The target is the phage PhiH1 repressor protein, from Halobacteria.

Target sequence: MSDRPNPEDMYREVDWMKPSDYPLLQELDKYDGWHTPKNLSLNLPNTRNWLGQRCRKLEEHDLVERHEGEPGYRITDRGRAFLAGELDPADLQESDDTDDDETDA

Starting nanobody, numbered sequentially along the chain: EVQLVESGGGLVQPGGSLRLSCAASGGNSNLSNSGWFRQAPGKEREFVAAIDTGRGTTAYADSVKGRFTISADNSKNTAYLQMNSLKPEDTAVYYCAKGVGKVIFDWGQGTLVTVSS

Predicted starting complex, target first:
């Protein structure tokens, strides 16, 4: 007795996403390379601090990746799939509790 | 910032037809990924129809399939919902929605459709 989601469950908001996330991902997709929240704020109507918070949230969901050695973000293949409409809301929700996968022994 | 404005709602008799429009303006006003939702009094908002003009696909709730048709005119940043064979159960406030794929970011303020004799 498994229930498949009906169409209404597939067309919905994603609880953690904000409307500004879409233009942010679009801006990251425009040019190859690493972007800082400061530089992004020159081209988006959002503050540097807000964009930094959103980049961190997007990174938690693998839509962007953070530069290891220096401050910067770029879009991932998953982020491009999102912009292409290839991800379902269920794939993006925080319904699985795996965000604490730390490997600390 | 995107603004979505619905129009075309009103009072109609059972069996009648209405055409709803949703005009987008401001910010990212592309309606290539858009949809319609409705909320009857005392009920949760429910999906009605969605369109993806890039892929050429549409989706409909079972309750409206065969009676409602979604379309979009990208040159006018406008989406449409043609509603035929209307029933009293279709009475609701209808909302236009804009998103990316199946993810919704923006909502209109709604237009009331009342189907009553």
């Amino acid at each position: 007795m498994s229930d498949r989601p009906n169409p209404e469950d597939m067309y919905r908001e994603v609880d953690w996403m904000k409307p500004s996330d879409y233009p942010l991902l679009q801006e990251l997709d425009k040019y190859d390379g690493w972007h800082t929240p400061k530089n992004l704020s020159l081209n988006l109507p959002n503050t540097r601090n807000w964009l930094g918070q959103r980049c961190r949230k997007l990174e938690e969901h693998d839509l962007v990746e953070r530069h290891e050695g220096e401050p910067g973000y770029r879009i991932t293949d998953r982020g491009r799939a999102f912009l292409a409409g290839e991800l379902d809301p269920a794939d993006l929700q925080e319904s699985d509790d795996t965000d604490d996968d730390e490997t600390d022994a | 910032e995107v603004q979505l404005v619905e129009s075309g709602g009103g009072l109609v008799q059972p069996g009648g037809s209405l055409r709803l429009s949703c005009a987008a303006s401001g910010g990212n006003s592309n309606l290539s990924n858009s949809g319609w939702f409705r909320q009857a009094p005392g009920k949760e908002r429910e999906f009605v129809a969605a369109i993806d003009t890039g892929r050429g696909t549409t989706a409909y709730a079972d309750s409206v399939k065969g009676r409602f048709t979604i379309s979009a005119d990208n040159s006018k940043n406008t989406a449409y919902l043609q509603m035929n064979s209307l029933k009293p159960e279709d009475t609701a406030v209808y909302y236009c929605a804009k998103g990316v794929g199946k993810v919704i970011f923006d909502w209109g303020q709604g237009t009331l459709v009342t189907v009553s004799s």

All structures here are modeled, and every effect on binding is a computed estimate that no experiment has tested.

## Design 1: positions 104 and 105

The first design is p.Ile104Arg + p.Phe105Val, both in the binder's CDR3 loop. Ile104 lies against the target's Arg12, and their backbones share a hydrogen bond. Phe105 covers the target's Met17, Lys18, Pro19, Tyr22 and Phe82.

The result is a large predicted loss, and the starting nanobody remains the running best. No reliable binding arrangement emerges. Placing a positive charge near the target's Arg12 may be costly, though the shorter side chain at 105 could also contribute.

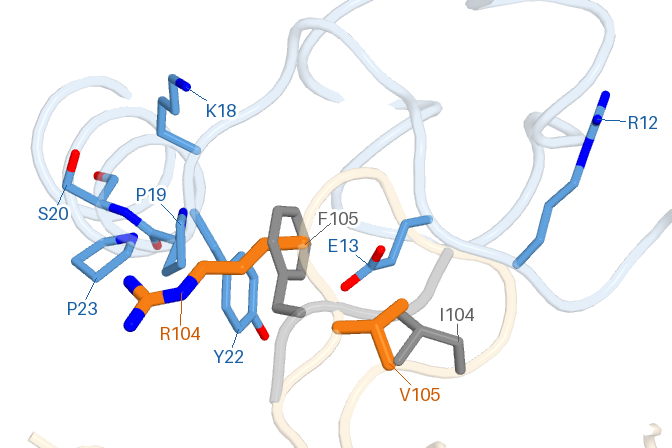
The p.Ile104Arg + p.Phe105Val variant laid onto the earlier pose near target Arg12, Pro19 and Tyr22, with old side chains gray, new ones orange and target residues blue. Each close-up shows one of several predicted models, with close polar atoms joined by dashes; the text follows the consensus of the predictions, so the two can differ.

## Design 2: positions 30 and 102

In p.Asn30Ser + p.Lys102Gly, the CDR1 asparagine has no lasting contact. Lys102 in CDR3 touches the target's Met10, Tyr11 and Pro89, hydrogen-bonds backbone to backbone with Arg12, and forms a salt bridge with Asp88.

This pair is expected to hurt badly, and its placement is uncertain. Glycine is the likelier cause, since it removes a well-connected side chain and loosens the backbone.

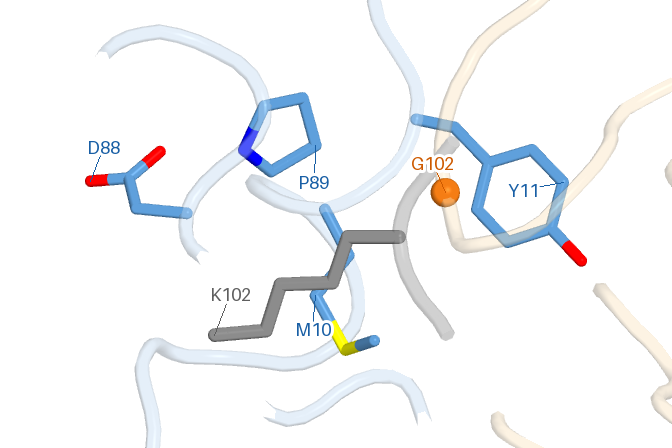
The p.Lys102Gly mutation beside target Met10, Tyr11, Asp88 and Pro89.

## Design 3: positions 55 and 99

Next comes p.Arg55Lys + p.Gly99Leu. Arg55 in CDR2 donates a hydrogen bond to the backbone of the target's Ala84, while Gly99 in CDR3 makes no consistent contact.

The design outperforms the start in silico and becomes the running best. Lys55 only grazes the target's Ala84 and Gly85, but Leu99 reaches Tyr11, a target ring already flanked by the binder's Phe37, Phe47 and Ala50. Binder Phe105 gains contact with target Asp21, and the Lys102 salt bridge disappears. Burying more of Tyr11 plausibly outweighs the lost polar bonds, although neither mutation is tested alone.

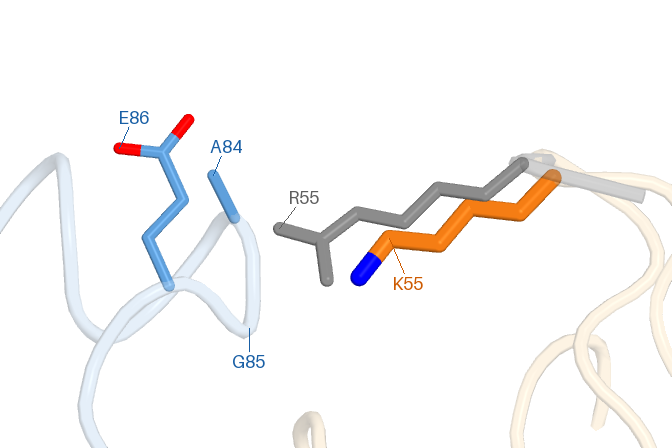
The p.Arg55Lys mutation beside target Ala84, Gly85 and Glu86.

## Design 4: positions 29 and 103

The mutations p.Ser29Thr + p.Val103Phe replace a CDR1 serine with no regular target partner and a CDR3 valine nestled against the target's Val14 and Pro89.

Predicted binding falls sharply, and the complex cannot be modeled with confidence. A rigid phenyl ring may be too bulky for the hydrophobic space that valine occupies.

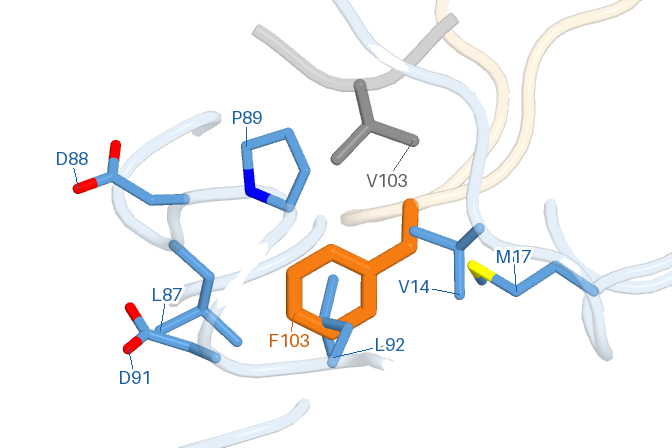
The p.Val103Phe mutation laid onto the earlier pose, near target Val14, Met17, Pro89 and Leu92.

## Design 5: positions 99 and 102

With p.Leu99Tyr + p.Lys102Leu, both changes border the target's Tyr11. Leu99 rests on that ring, and Lys102 touches it along with Met10 and Pro89.

This is a much poorer predicted binder than the running best. Yet both new residues keep the same partners, including the backbone bond from 102 to the target's Arg12. The contacts do not explain the loss.

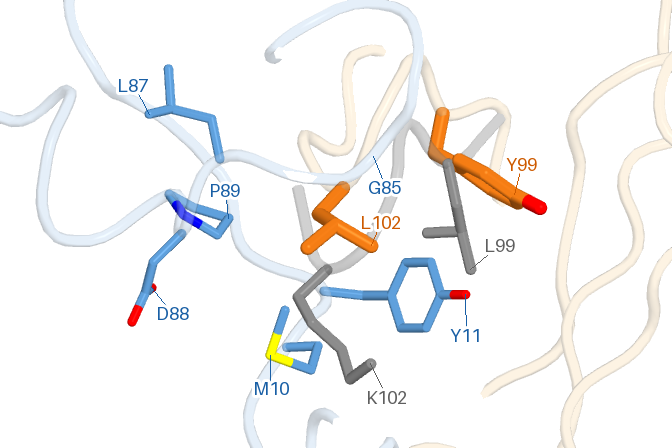
The p.Leu99Tyr + p.Lys102Leu mutations among target Met10, Tyr11, Asp88 and Pro89.

## Design 6: positions 101 and 104

The pair p.Gly101His + p.Ile104Met stays within CDR3. Gly101 brushes the target's Tyr11 and Gly85. In the running best, Ile104 lies along the target's Tyr11, Arg12 and Glu13.

The design underperforms severely in silico, with no dependable pose. Histidine may crowd a spot suited to glycine, or flexible methionine may support the backbone pairing less well than β-branched isoleucine.

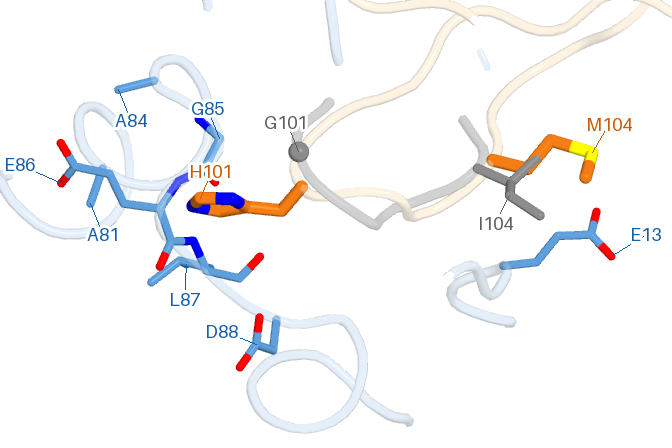
The p.Gly101His + p.Ile104Met variant laid onto the earlier pose, near target Glu13, Ala84 and Gly85.

## Design 7: positions 100 and 104

Histidine enters twice in p.Val100His + p.Ile104His. Val100 in CDR3 sits against the target's Tyr22, Phe82 and Leu83, and Ile104 runs along target residues 11 to 13.

Together they are predicted to diminish binding greatly, and the model finds no convincing fit. Polar rings probably substitute poorly for branched hydrocarbons at one or both sites.

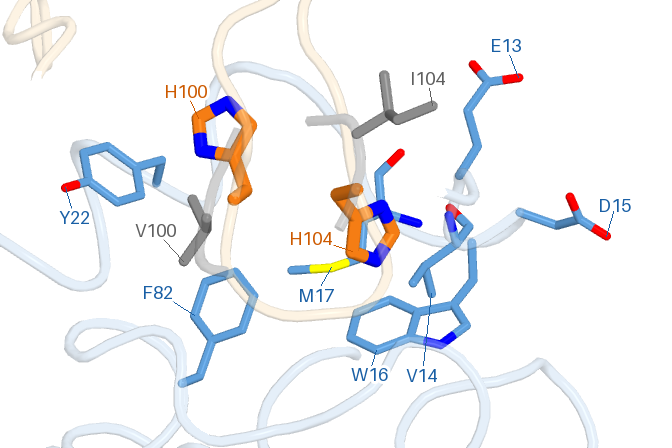
The p.Val100His + p.Ile104His variant laid onto the earlier pose, near target Glu13, Tyr22 and Phe82.

## Design 8: positions 100 and 104 again

In p.Val100Trp + p.Ile104Glu, the valine on the target's Tyr22, Phe82 and Leu83 becomes a large aromatic, and the isoleucine beside the target's Arg12 and Glu13 becomes an acid.

A steep predicted loss follows, leaving the binder's position unresolved. Tryptophan may overfill its site, while glutamate brings negative charge to an acidic protein. Either could be enough.

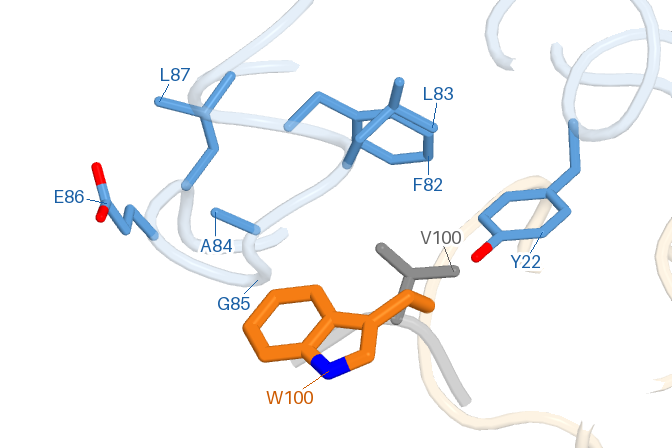
The p.Val100Trp mutation laid onto the earlier pose, near target Tyr22, Phe82 and Leu83.

## Design 9: positions 59 and 99

The combination p.Ala59Leu + p.Leu99Gly moves a leucine from CDR3 to CDR2. Ala59 only skims the target's Tyr11, whereas Leu99 leans on it.

The exchange is expected to hurt. Leu59 reaches Tyr11, but Gly99 lets go of it. The binder's Lys102 regains its salt bridge and Phe47 forms a backbone hydrogen bond to target Glu8, while Phe105 and Trp107 lose packing against target Asp21 and Glu13, respectively. Leucine thus seems more useful at 99 than at 59.

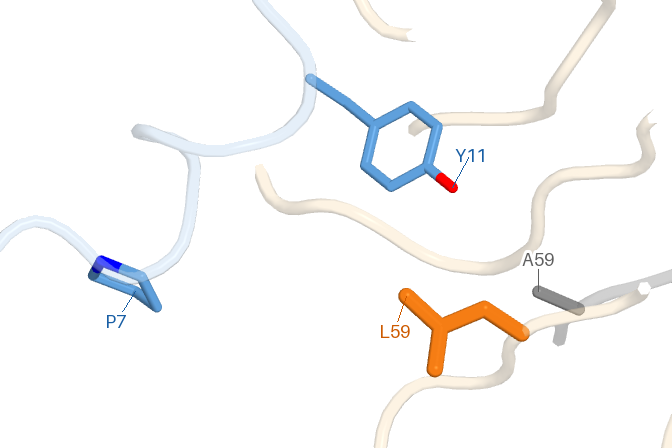
The p.Ala59Leu mutation beside target Pro7 and Tyr11.

## Design 10: tyrosine and glutamine in CDR3

Here p.Val100Tyr + p.Ile104Gln alters the valine touching the target's Tyr22, Phe82 and Leu83, and the isoleucine paired with its Arg12.

The design is a poorer predicted binder, and its pose shifts. Tyr100 retains only the target's Tyr22. Gln104 leaves Arg12 for target Pro19, hydrogen-bonding to its backbone, and binder Val103 pairs with target Val14. The loop appears to have slipped along the target, and its new bonds evidently fail to compensate.

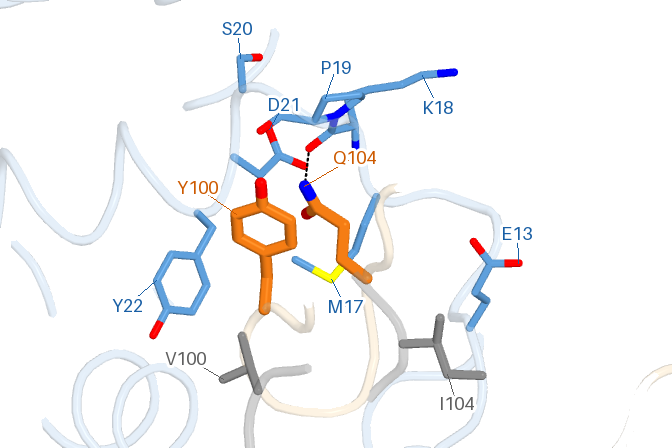
The p.Val100Tyr + p.Ile104Gln mutations near target Met17, Lys18, Pro19 and Tyr22.

## Design 11: positions 101 and 106

Two leucines enter CDR3 through p.Gly101Leu + p.Asp106Leu. Gly101 lightly touches the target's Tyr11 and Gly85, and Asp106 contacts its Pro19.

This design underperforms the running best in silico. Leu101 reaches the target's Phe82, Leu83 and Gly85, but Leu106 finds no stable partner and the binder moves. Val100 loses target Leu83, and Phe105 loses target Asp21 and Phe82. The added bulk at 101 may simply displace its neighbors.

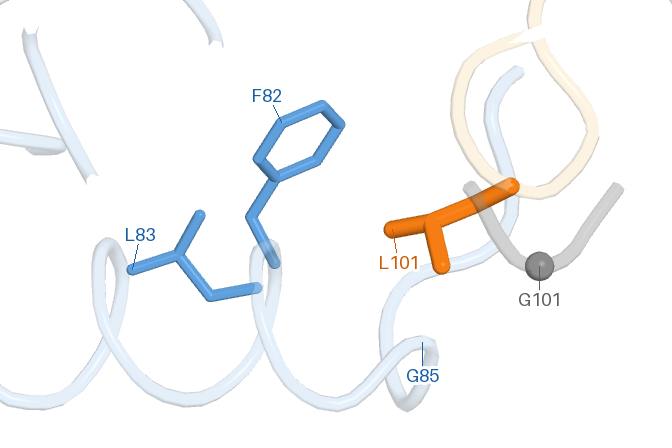
The p.Gly101Leu mutation beside target Phe82, Leu83 and Gly85.

## Design 12: positions 28 and 104

In p.Asn28Gly + p.Ile104Phe, the CDR1 asparagine starts out against the target's Pro23, and the isoleucine along its Tyr11, Arg12 and Glu13.

The outcome is a predicted loss. Phe104 preserves those contacts and the backbone bond, while Gly28 no longer holds the target. The missing CDR1 contact could be responsible, as could a less suitable shape at 104.

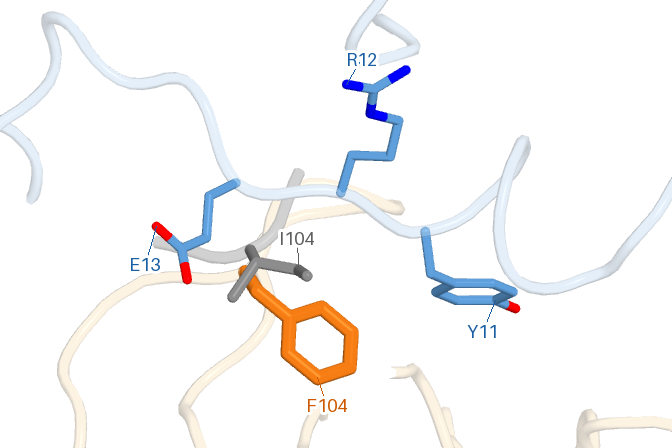
The p.Ile104Phe mutation beside target Tyr11, Arg12 and Glu13.

## Design 13: positions 103 and 105

The mutations p.Val103Leu + p.Phe105Ala enlarge the residue on the target's Val14 and Pro89 and trim the ring spanning its Met17, Lys18, Pro19, Asp21, Tyr22 and Phe82.

Predicted binding is essentially unchanged, so neither is kept. Leu103 touches the target's Val14 and Phe82, Ala105 just reaches Pro19, and binder Lys102 loses target Tyr11. Either the ring contributes less than its reach suggests, or Leu103 makes up for it.

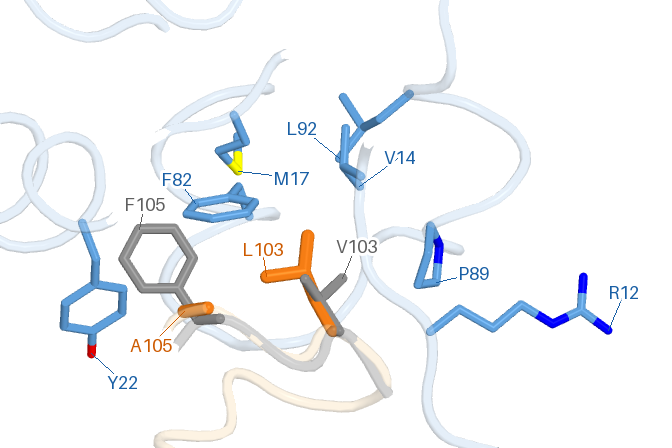
The p.Val103Leu + p.Phe105Ala mutations near target Val14, Met17, Tyr22 and Phe82.

## Design 14: position 104

The single mutation p.Ile104Glu replaces the side chain lying along the target's Tyr11, Arg12 and Glu13.

On its own it is predicted to diminish binding drastically, and no trustworthy pose remains. Lost hydrophobic packing and repulsion from the target's Glu13 are plausible causes. This mutation could account for design 8 without any harm from tryptophan.

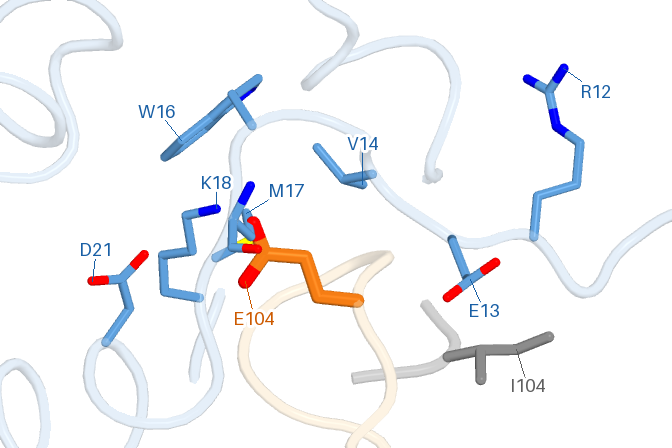
The p.Ile104Glu mutation laid onto the earlier pose, near target Arg12, Glu13 and Val14.

## Design 15: positions 99 and 104

The pair p.Leu99Met + p.Ile104Arg changes two residues that touch the target's Tyr11, the second also lying against Arg12 and Glu13.

It is expected to hurt greatly, and the model cannot settle the binder in place. Arg104, shared with design 1, is the stronger suspect. With both charges faring poorly, the site probably depends on isoleucine's shape and nonpolar surface.

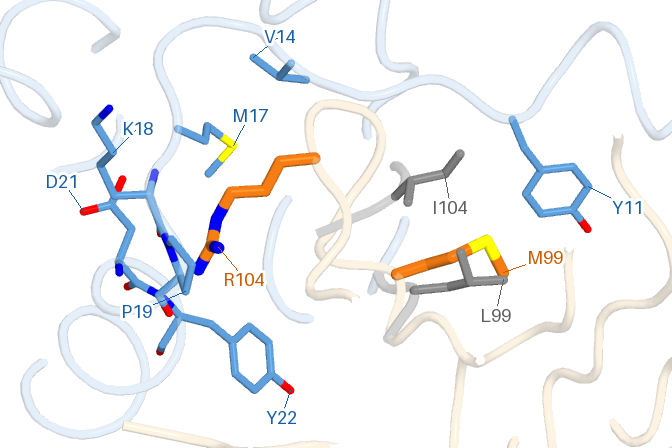
The p.Leu99Met + p.Ile104Arg variant laid onto the earlier pose, near target Tyr11, Val14 and Met17.

## Design 16: positions 30 and 50

In p.Asn30Phe + p.Ala50Gln, the asparagine has only glancing contact with the target's Tyr22 and Gln26, and the CDR2 alanine sits against its Tyr11.

The design performs on a par with the running best in silico and is set aside. Phe30 meets the target's Tyr22 and Pro23, and Gln50 adds a hydrogen bond to Tyr11. These contacts bring no net benefit, perhaps because burying a polar amide has its own cost.

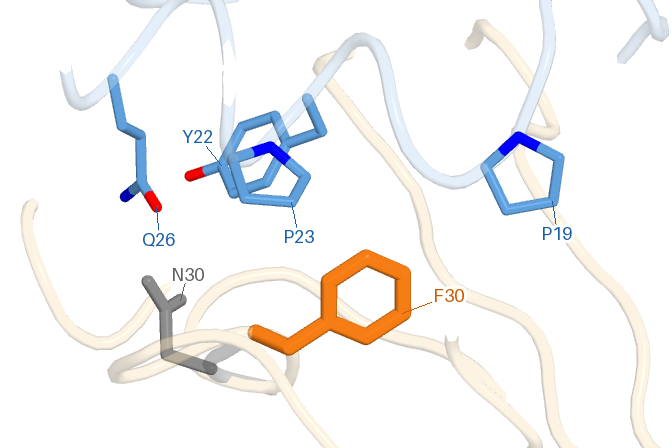
The p.Asn30Phe mutation beside target Pro19, Tyr22, Pro23 and Gln26.

## Design 17: positions 50 and 105

With p.Ala50Tyr + p.Phe105Ala, a ring replaces the alanine beside the target's Tyr11, and alanine replaces the ring over its Met17, Pro19, Tyr22 and their neighbors.

There is no appreciable predicted change, and the running best stands. Tyr50 keeps the Tyr11 contact, while Ala105 merely grazes Pro19. Since Ala105 is tolerated with two different partner mutations, the phenyl ring looks dispensable.

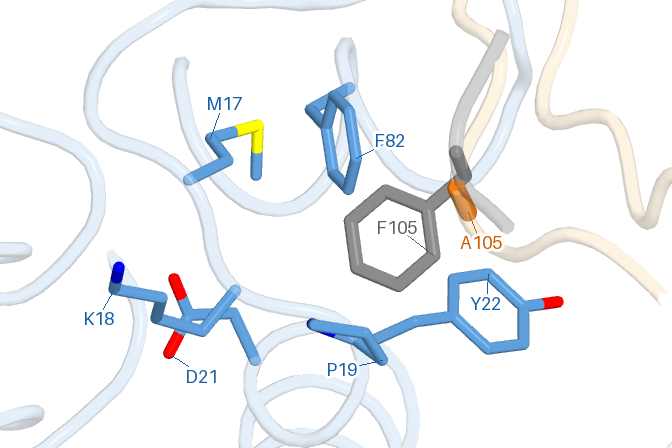
The p.Phe105Ala mutation near target Met17, Pro19, Tyr22 and Phe82.

## Design 18: positions 28 and 102

Next is p.Asn28Ser + p.Lys102Tyr. Asn28 touches the target's Pro23. Lys102 lies among its Met10, Tyr11 and Pro89, with a backbone bond to Arg12.

The pair is predicted to boost binding, and both mutations join the running best. Ser28 hydrogen-bonds to the target's Gln26, Tyr102 keeps all of lysine's partners, and binder Ala61 reaches target Glu8. A flat ring may fit against Pro89 and Tyr11 better than lysine or leucine does, but the serine could share the credit.

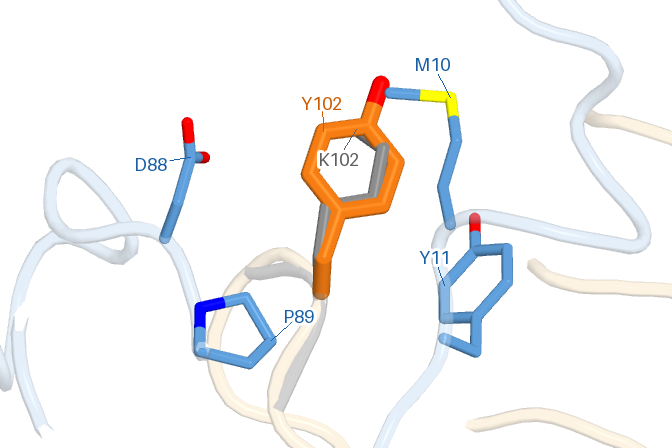
The p.Lys102Tyr mutation among target Met10, Tyr11, Asp88 and Pro89.

## Design 19: position 105

The lone mutation p.Phe105Leu replaces the ring touching the target's Met17, Lys18, Pro19, Asp21, Tyr22 and Phe82.

It yields a predicted gain and becomes the running best. Leu105 keeps the target's Met17, Pro19 and Tyr22, and binder Ala61 loses target Glu8. The narrower contact does not itself explain the gain. Leucine may fit more comfortably than phenylalanine while supplying hydrophobic surface that alanine lacks.

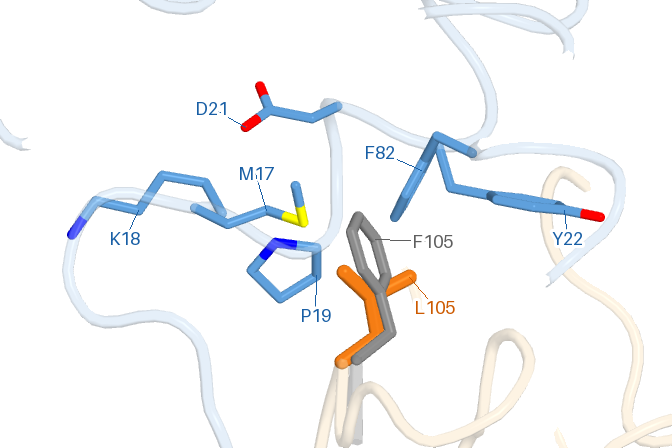
The p.Phe105Leu mutation near target Met17, Pro19, Tyr22 and Phe82.

## What the predictions favor

The best design overall carries p.Asn28Ser + p.Arg55Lys + p.Gly99Leu + p.Lys102Tyr + p.Phe105Leu. It is a far better predicted binder than the start, with a confidently modeled interface.

Final sequence: EVQLVESGGGLVQPGGSLRLSCAASGGSSNLSNSGWFRQAPGKEREFVAAIDTGKGTTAYADSVKGRFTISADNSKNTAYLQMNSLKPEDTAVYYCAKLVGYVILDWGQGTLVTVSS

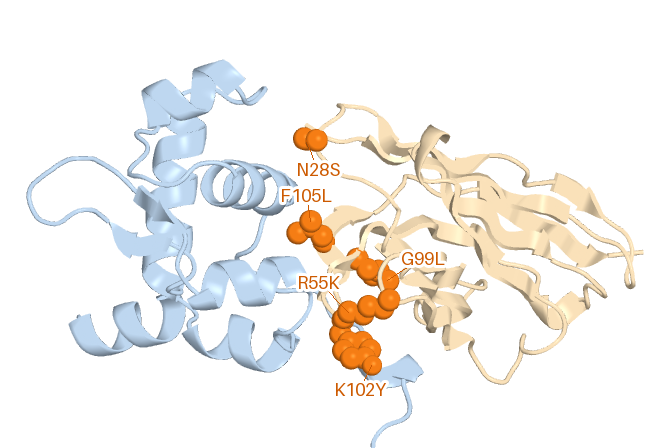
The final complex, with the target pale blue, the binder pale orange and side chains that differ from the start as orange spheres.

The predictions favor a largely hydrophobic interface led by CDR3. The target's Tyr11 is enclosed by the binder's Phe37, Phe47, Ala50, Leu99, Tyr102 and Ile104. The backbones of 102 and 104 pair with target Arg12, and framework Trp107 hydrogen-bonds to target Glu13. Tyrosine suits 102, and no design that replaces Ile104 matches the running best.

The target's neighboring nonpolar surface appears to prefer modest aliphatic side chains: valine at 100 against Tyr22, Phe82 and Leu83, valine at 103 against Val14, Phe82 and Pro89, and leucine at 105 against Met17, Pro19 and Tyr22. Positions 30 and 50 seem more permissive.

The clearest thing to avoid is charge at 104, especially glutamate. On the weaker evidence of paired mutations, the predictions also disfavor rings at 100 and 103, bulk at 101, glycine or tyrosine at 99, and glycine or leucine at 102. Snug packing that preserves the backbone pairing is expected to matter more than extra contacts or a salt bridge.